# Designing a nanobody against a Burkholderiales carrier domain

The target is a carrier domain-containing protein from Burkholderiales, possibly just one domain of it. The site combines short helices and loops, with hydrophobic side chains lying among acidic ones.

Target sequence: MSQERFKKVCEAFQSAFGTDPGAIRENSEPGDIPGWDSLGHVRLVAELEQVFGTSFEVDEVMEMEDISAILRLLAAKGY

Starting nanobody, 122 residues: QVQLQESGGGLVQAGGSLRLSCAASGNISSIYIVGWYRQAPGKERELVAGINRIDIAAYADSVKGRFTISRDNAKNTVYLQMNSLKPEDTAVYYCAVSLESSSPRRIVYGYWGQGTQVTVSS

In silico complex, binder last:
Amino acid sequence: MSQERFKKVCEAFQSAFGTDPGAIRENSEPGDIPGWDSLGHVRLVAELEQVFGTSFEVDEVMEMEDISAILRLLAAKGY
Amino acid sequence: QVQLQESGGGLVQAGGSLRLSCAASGNISSIYIVGWYRQAPGKERELVAGINRIDIAAYADSVKGRFTISRDNAKNTVYLQMNSLKPEDTAVYYCAVSLESSSPRRIVYGYWGQGTQVTVSS
């Protein structure tokens, strides 16, 4: 797993929710991170799009069930 | 095997609302994602909303802010609340499910309902 990819994901969480990077784990899911609920997920996706310079389809957004899923999706897209 | 039954379609004036239902039965324990597709005459089928097993929902840009997907696990039913309907929302709406896969990159909508017609008059 790329350390750079994880760092960028943490930046998106900081921007969306103010999350301390040290509190983020690969198995963290909605409910584990304050602010990461259904509505907060919309903001998180926008921040991920900003940080990685890409856009996500409906199916891709629904696959983001935890940090490891987000990381795998980004890797599959070439990031 | 999963069986899906849509209901709630009909004729409505522009600006009106409808709520579609998708009731699931059969071997439903492995449902990963429920999606709502629509197909207008002469157009390709499009995914307009989806909800996963932990209630994360996503929407196509064409329906954001107007459509809301939700789930009632006690009834094994997924709803699509459609507000502020426009004539361009006229289509047959299909409920579709993807079962859980060993590959996280694979969403395969293998089970489909028969569809329910939504007609929005101007």

Numbering runs sequentially along each chain and follows no antibody scheme. All structures and outcomes here are computed estimates; none has been measured. Each round edits the binder and compares it with the reference, the best design so far.

## CDR2 and the hydrophobic patch

Problem: In round 1, how does Y32F/A58E/R106G change engagement with the target?

Solution: It is predicted to weaken engagement, and the edits are dropped. In the reference, binder A58 rests against target V58, V61 and M62, binder Y32 against target E65, and binder R106 grazes target E63. The variant has no reliable pose. Burying a charge in that hydrophobic patch is a plausible cause, though the edits cannot be separated.

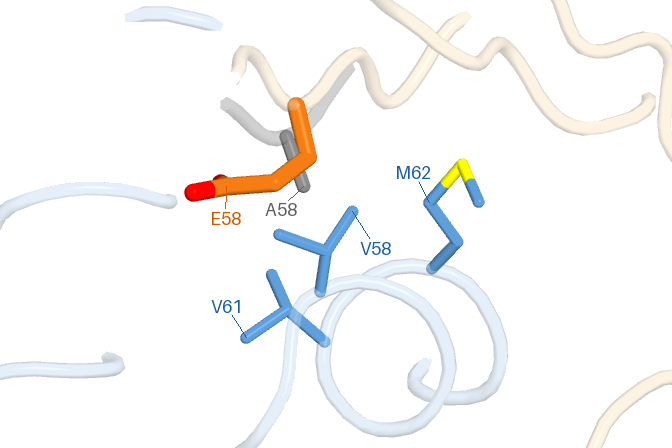
A58E beside target V58, V61 and M62, with the old side chain gray, the new one orange and target residues blue. Here and below, any dashes link polar atoms that lie close in one sampled model; some don't hold up in repeat predictions, and the text doesn't count them.

Problem: In round 2, does G50A/Y109F make a better or a worse binder?

Solution: A worse one, by prediction, so the reference stays. Binder G50 lies just within reach of target V58 and M62, and binder Y109 hydrogen-bonds to target D59. The variant cannot be placed with confidence. Alanine may crowd the patch, while phenylalanine lacks the bonding hydroxyl.

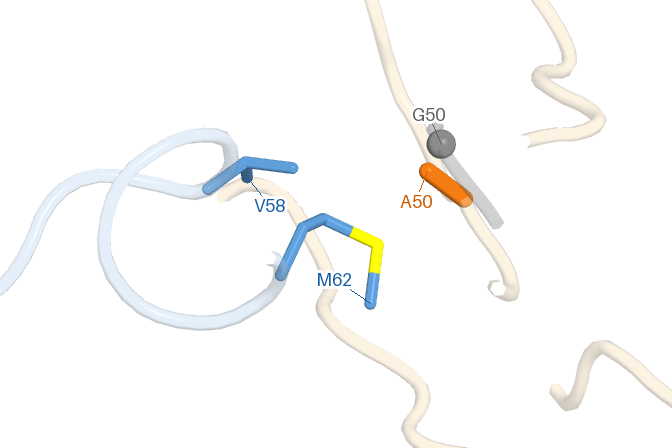
G50A beside target V58 and M62.

Problem: In round 3, does I56F/A58G/Y59F favour or disfavour binding?

Solution: It strongly favours predicted binding and becomes the reference. Binder I56 contacts target P30 and H41; F56 keeps these and adds W36, D37 and S38, a surface that plausibly suits a broad ring. Binder G58 only skims the patch that alanine pressed against, and position 59 still just brushes target V58. Binder I54 loses target P30. This round alone cannot divide the credit.

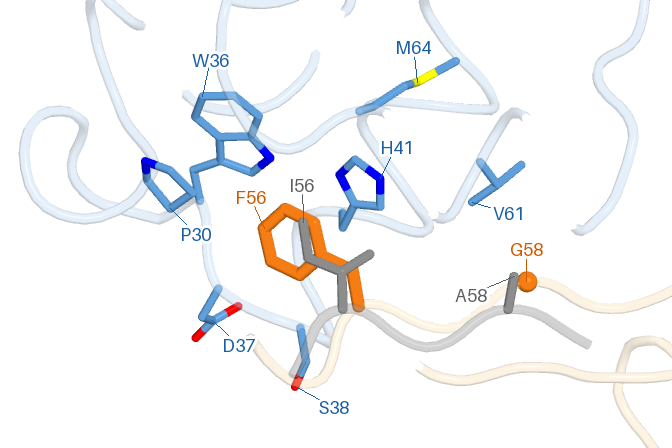
I56F/A58G with target P30, W36, D37, S38, H41, V61 and M64.

Problem: In round 4, what does I33L/G58D do to engagement?

Solution: Modelled engagement weakens sharply, and both edits are discarded. Binder I33 sits against target M62, with binder G58 close to target V58, V61 and M62; no dependable pose remains after the edits. As in round 1, an acid at position 58 faces nonpolar neighbours, although leucine could also contribute.

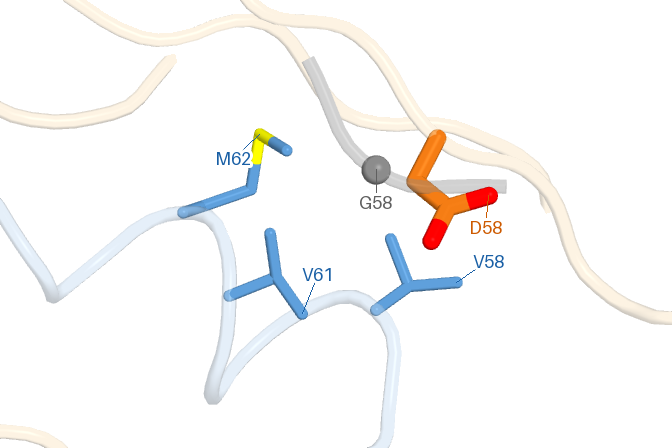
G58D beside target V58, V61 and M62.

Problem: In round 5, is the binder better or worse with F56I?

Solution: It is predicted to be worse, so F56 stays. Isoleucine retains target P30 and H41 but gives up W36, D37 and S38. This lone reversal shows that phenylalanine contributes in its own right, probably by covering more surface.

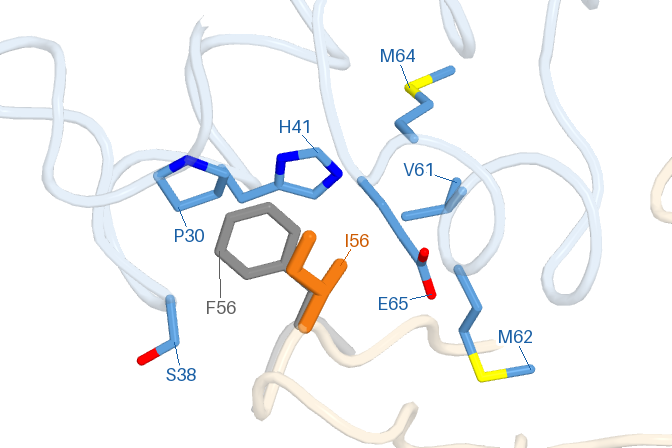
F56I with nearby target residues, including P30, S38 and H41.

## The loops along the acidic rim

Problem: In round 6, is binding favoured or disfavoured by I33F/I107L?

Solution: Predicted binding is heavily disfavoured, and the reference holds. Binder F33 still meets target M62, but L107 loses isoleucine's hold on target D59 and E63. The pose shifts, pulling binder F56 off target P30, W36 and D37. Binder N52 gains packing on target M62, binder I54 reaches target P30, and binder R53 forms a salt bridge with target E29, without making up the loss. Isoleucine's shape may matter at 107, but neither edit is isolated.

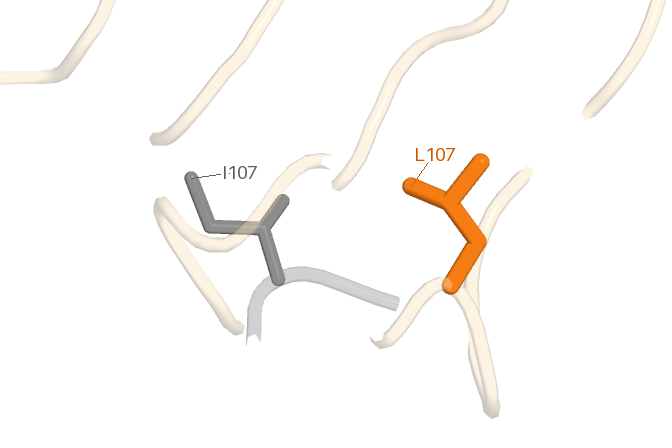
I107L, with the old binder laid onto the new pose and no target residue close enough to draw.

Problem: In round 7, how does engagement respond to I54E/D55L?

Solution: It is expected to weaken greatly, so neither edit is kept. Binder I54 leans on target E65, whereas E54 finds no stable partner, perhaps because the two acids repel. Position 55 only grazes target S38 either way. Binder R105 also comes close to the like-charged target R72.

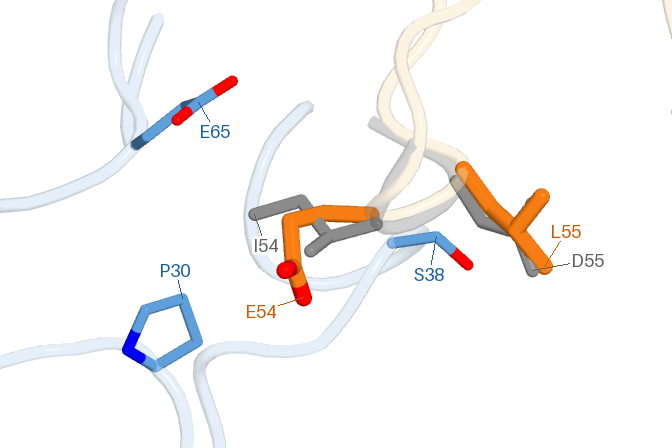
I54E/D55L with target P30, S38 and E65.

Problem: In round 8, does I54L give a better or a worse binder?

Solution: A better one, as modelled, and it becomes the reference. Both side chains lie against target E65, so the contacts do not explain the gain. Leucine's different branching may simply fit more comfortably.

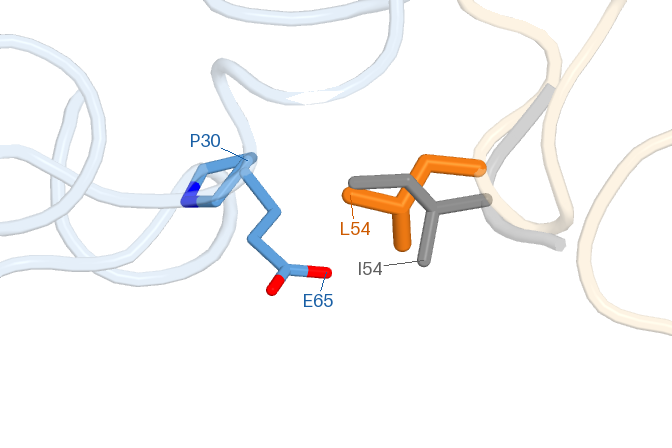
I54L beside target P30 and E65.

## The CDR2 strands and CDR3

Problem: In round 9, does F56R/F59E help or hinder binding?

Solution: It greatly hinders predicted binding and is set aside. Binder F56 covers target P30, W36, D37, S38 and H41, while binder F59 brushes target V58. With both rings replaced by charges, no credible pose emerges. Flexible arginine probably cannot reproduce the ring's packing, though the glutamate may share the blame.

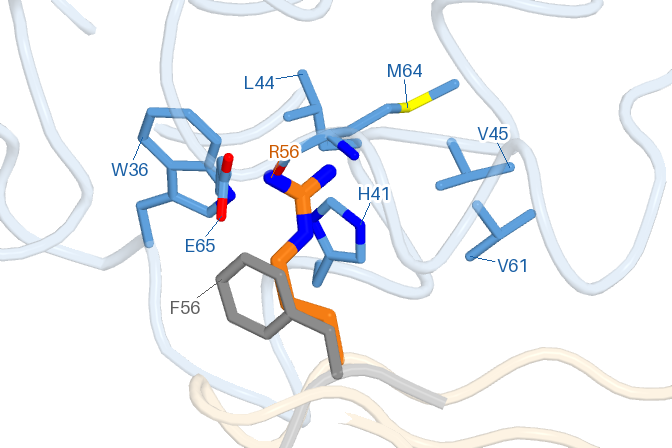
F56R laid onto the earlier design's pose, among target residues including W36, H41, V61 and M64.

Problem: In round 10, how does G50V/I51K/F59M affect engagement?

Solution: Computed engagement falls steeply, and the reference is unchanged. These binder positions make only glancing contact: G50 with target V58 and M62, I51 with M62, and F59 with V58. Yet the variant has no trustworthy pose. Valine may not fit, or lysine may disturb the nanobody's own packing.

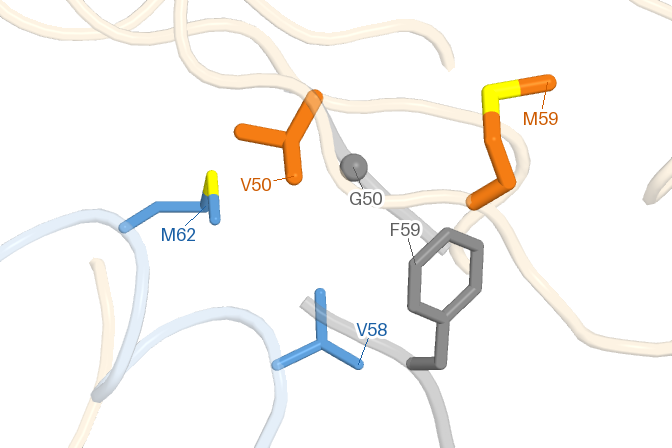
G50V/F59M beside target V58 and M62.

Problem: In round 11, is G58A/I107N/Y109H a better or a worse binder?

Solution: It is predicted to be much worse and is not kept. Binder A58 packs more closely than glycine on target V58 and V61, and binder Y32 gains target E65. However, N107 loses target D59 and E63, and H109 loses the hydrogen bond to D59. The CDR3 losses are the likelier cause.

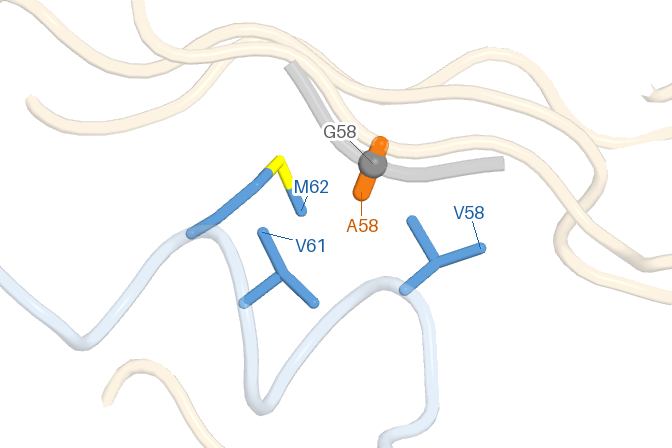
G58A beside target V58, V61 and M62.

Problem: In round 12, does G50M/N52F/Y109N work for or against binding?

Solution: Strongly against it, by prediction, so the reference remains. The edits remove hydrogen bonds from binder N52 to the backbone of target M62 and from binder Y109 to target D59, and add bulk where G50 skims target V58 and M62. The pose becomes uncertain, and any of these changes could be responsible.

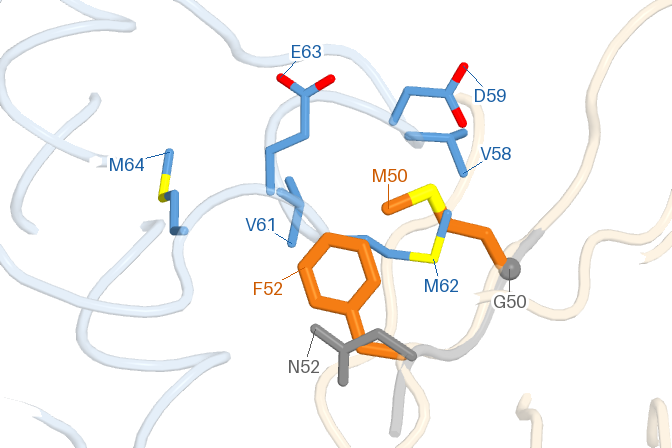
N52F/G50M laid onto the earlier design's pose, with target V58, D59 and V61 through M64.

Problem: In round 13, what happens to engagement with G50Y/D55I?

Solution: It weakens markedly in the model, and the edits are dropped. Binder G50 skirts target V58 and M62, and binder D55 skirts target S38; the variant has no reliable placement. Every replacement of G50 has lost the pose, suggesting little room there, although each came with other edits.

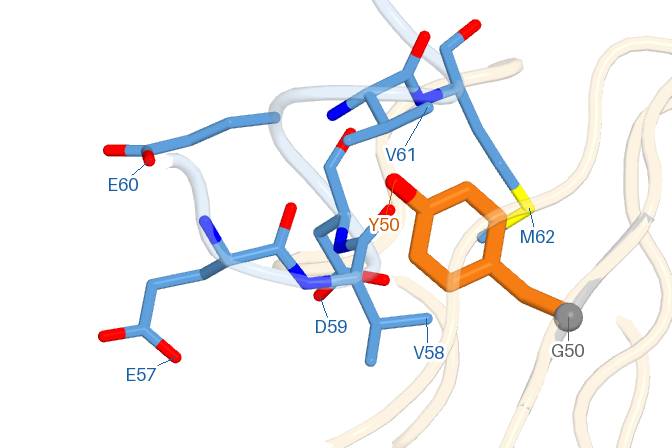
G50Y laid onto the earlier design's pose, beside target E57 through M62.

Problem: In round 14, does Y109S leave the binder better or worse?

Solution: Worse, as computed, so Y109 is retained. Serine keeps a hydroxyl but is probably too short to reach target D59, and the hydrogen bond disappears. Binder I107 also loses target E63. New salt bridges from binder R105 to target E60 and E63 do not compensate.

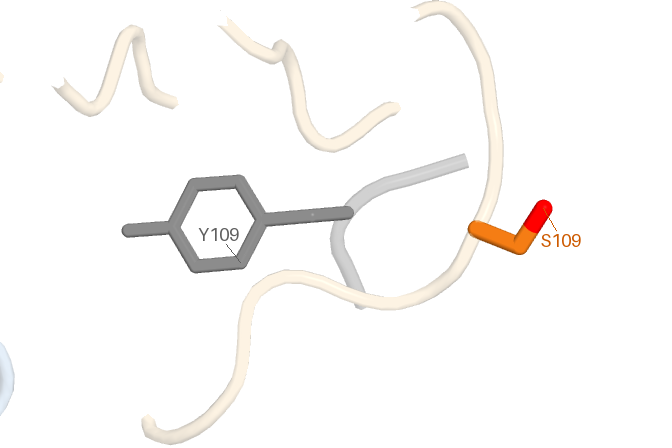
Y109S, with the old binder laid onto the new pose and no target residue near enough to draw.

## Around target M62 and E65

Problem: In round 15, does I33F/R53Y favour or disfavour binding?

Solution: It favours predicted binding and becomes the reference. Binder R53 has no lasting contact in the previous reference, whereas Y53 both lies against target E65 and hydrogen-bonds to it. Binder F33 keeps isoleucine's contact with target M62. Binder S102 gains backbone and side-chain hydrogen bonds to target E65, and binder R106 forms a salt bridge with target E63. Neither edit is isolated, but F33's presence here points toward I107L as the trouble in round 6.

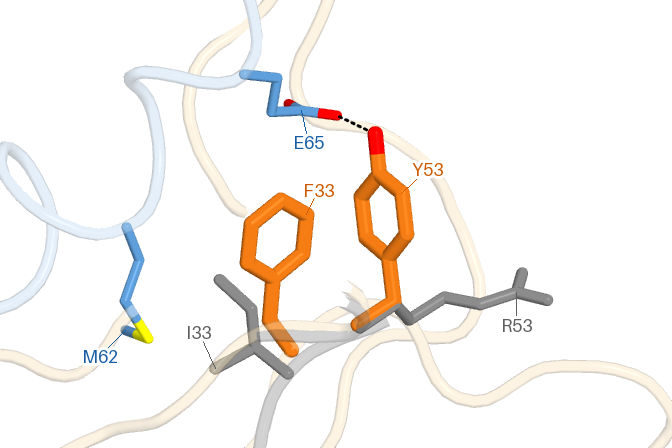
I33F/R53Y beside target M62 and E65.

Problem: In round 16, how does Y53R/F56I alter engagement?

Solution: Predicted engagement weakens substantially, and both reversals are rejected. Binder R53 loses tyrosine's hold on target E65. Binder I56 keeps target P30 and H41 and reaches M62 and E65, but leaves W36, D37 and S38. Binder Y32 gains packing and a hydrogen bond with target E65, yet binder L47 loses target D59, N52 its packing on target M62, and S102 its backbone bond to target E65. Losing both rings appears to loosen the wider interface.

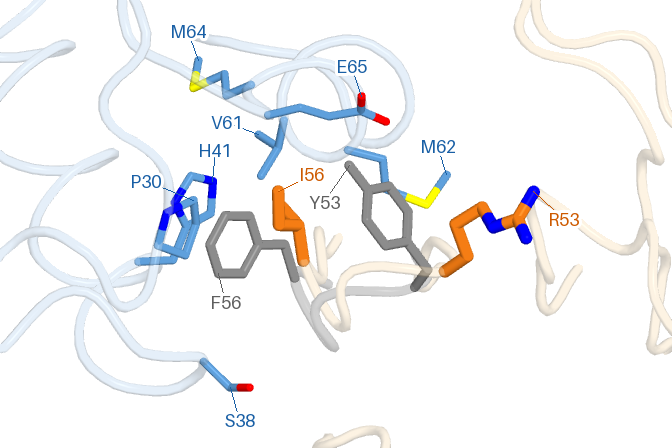
F56I/Y53R with target residues including P30, H41, M62 and E65.

## What this target wants from a binder

The best design comes from round 15 and carries I33F/R53Y/I54L/I56F/A58G/Y59F. Its modelled interface is confident, and its predicted binding is far better than the start's.

Final sequence: QVQLQESGGGLVQAGGSLRLSCAASGNISSIYFVGWYRQAPGKERELVAGINYLDFAGFADSVKGRFTISRDNAKNTVYLQMNSLKPEDTAVYYCAVSLESSSPRRIVYGYWGQGTQVTVSS

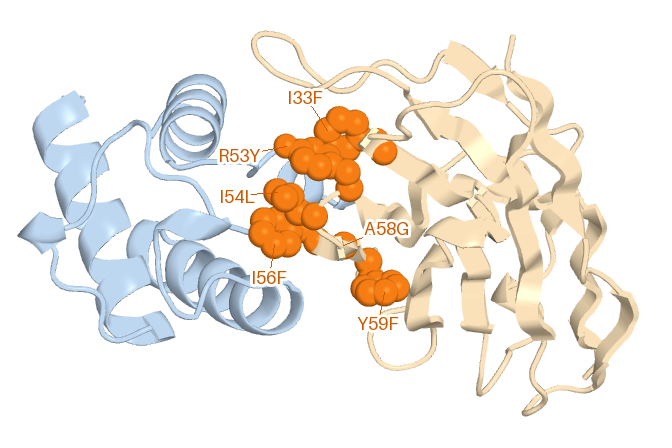
The final complex, with the target pale blue, the binder pale orange and side chains that differ from the start as orange spheres.

The predictions favour phenylalanine at binder position 56, covering target P30, W36, D37, S38 and H41, and leucine at 54, against target P30 and E65; single edits support both. Target M62 is met by binder F33 and N52, the latter bonding to its backbone, while framework L47 rests on target V58 and D59.

Along the acidic rim, the models favour hydrogen-bond donors backed by packing. Binder Y53, S101 and S102 bond to target E65, binder R106 pairs with target E63, and binder I107 lies across target D59, M62 and E63. Nearby, binder S103 bonds to target R72. Tyrosine is preferred to serine at binder 109, although its bond to target D59 is not among the final contacts.

The predictions also favour keeping binder positions 50 and 58 small, with glycine at both in the best design. They argue against acids at 54 or 58, arginine at 56, and replacing N52 or I107, though these cautions all rest on combined edits.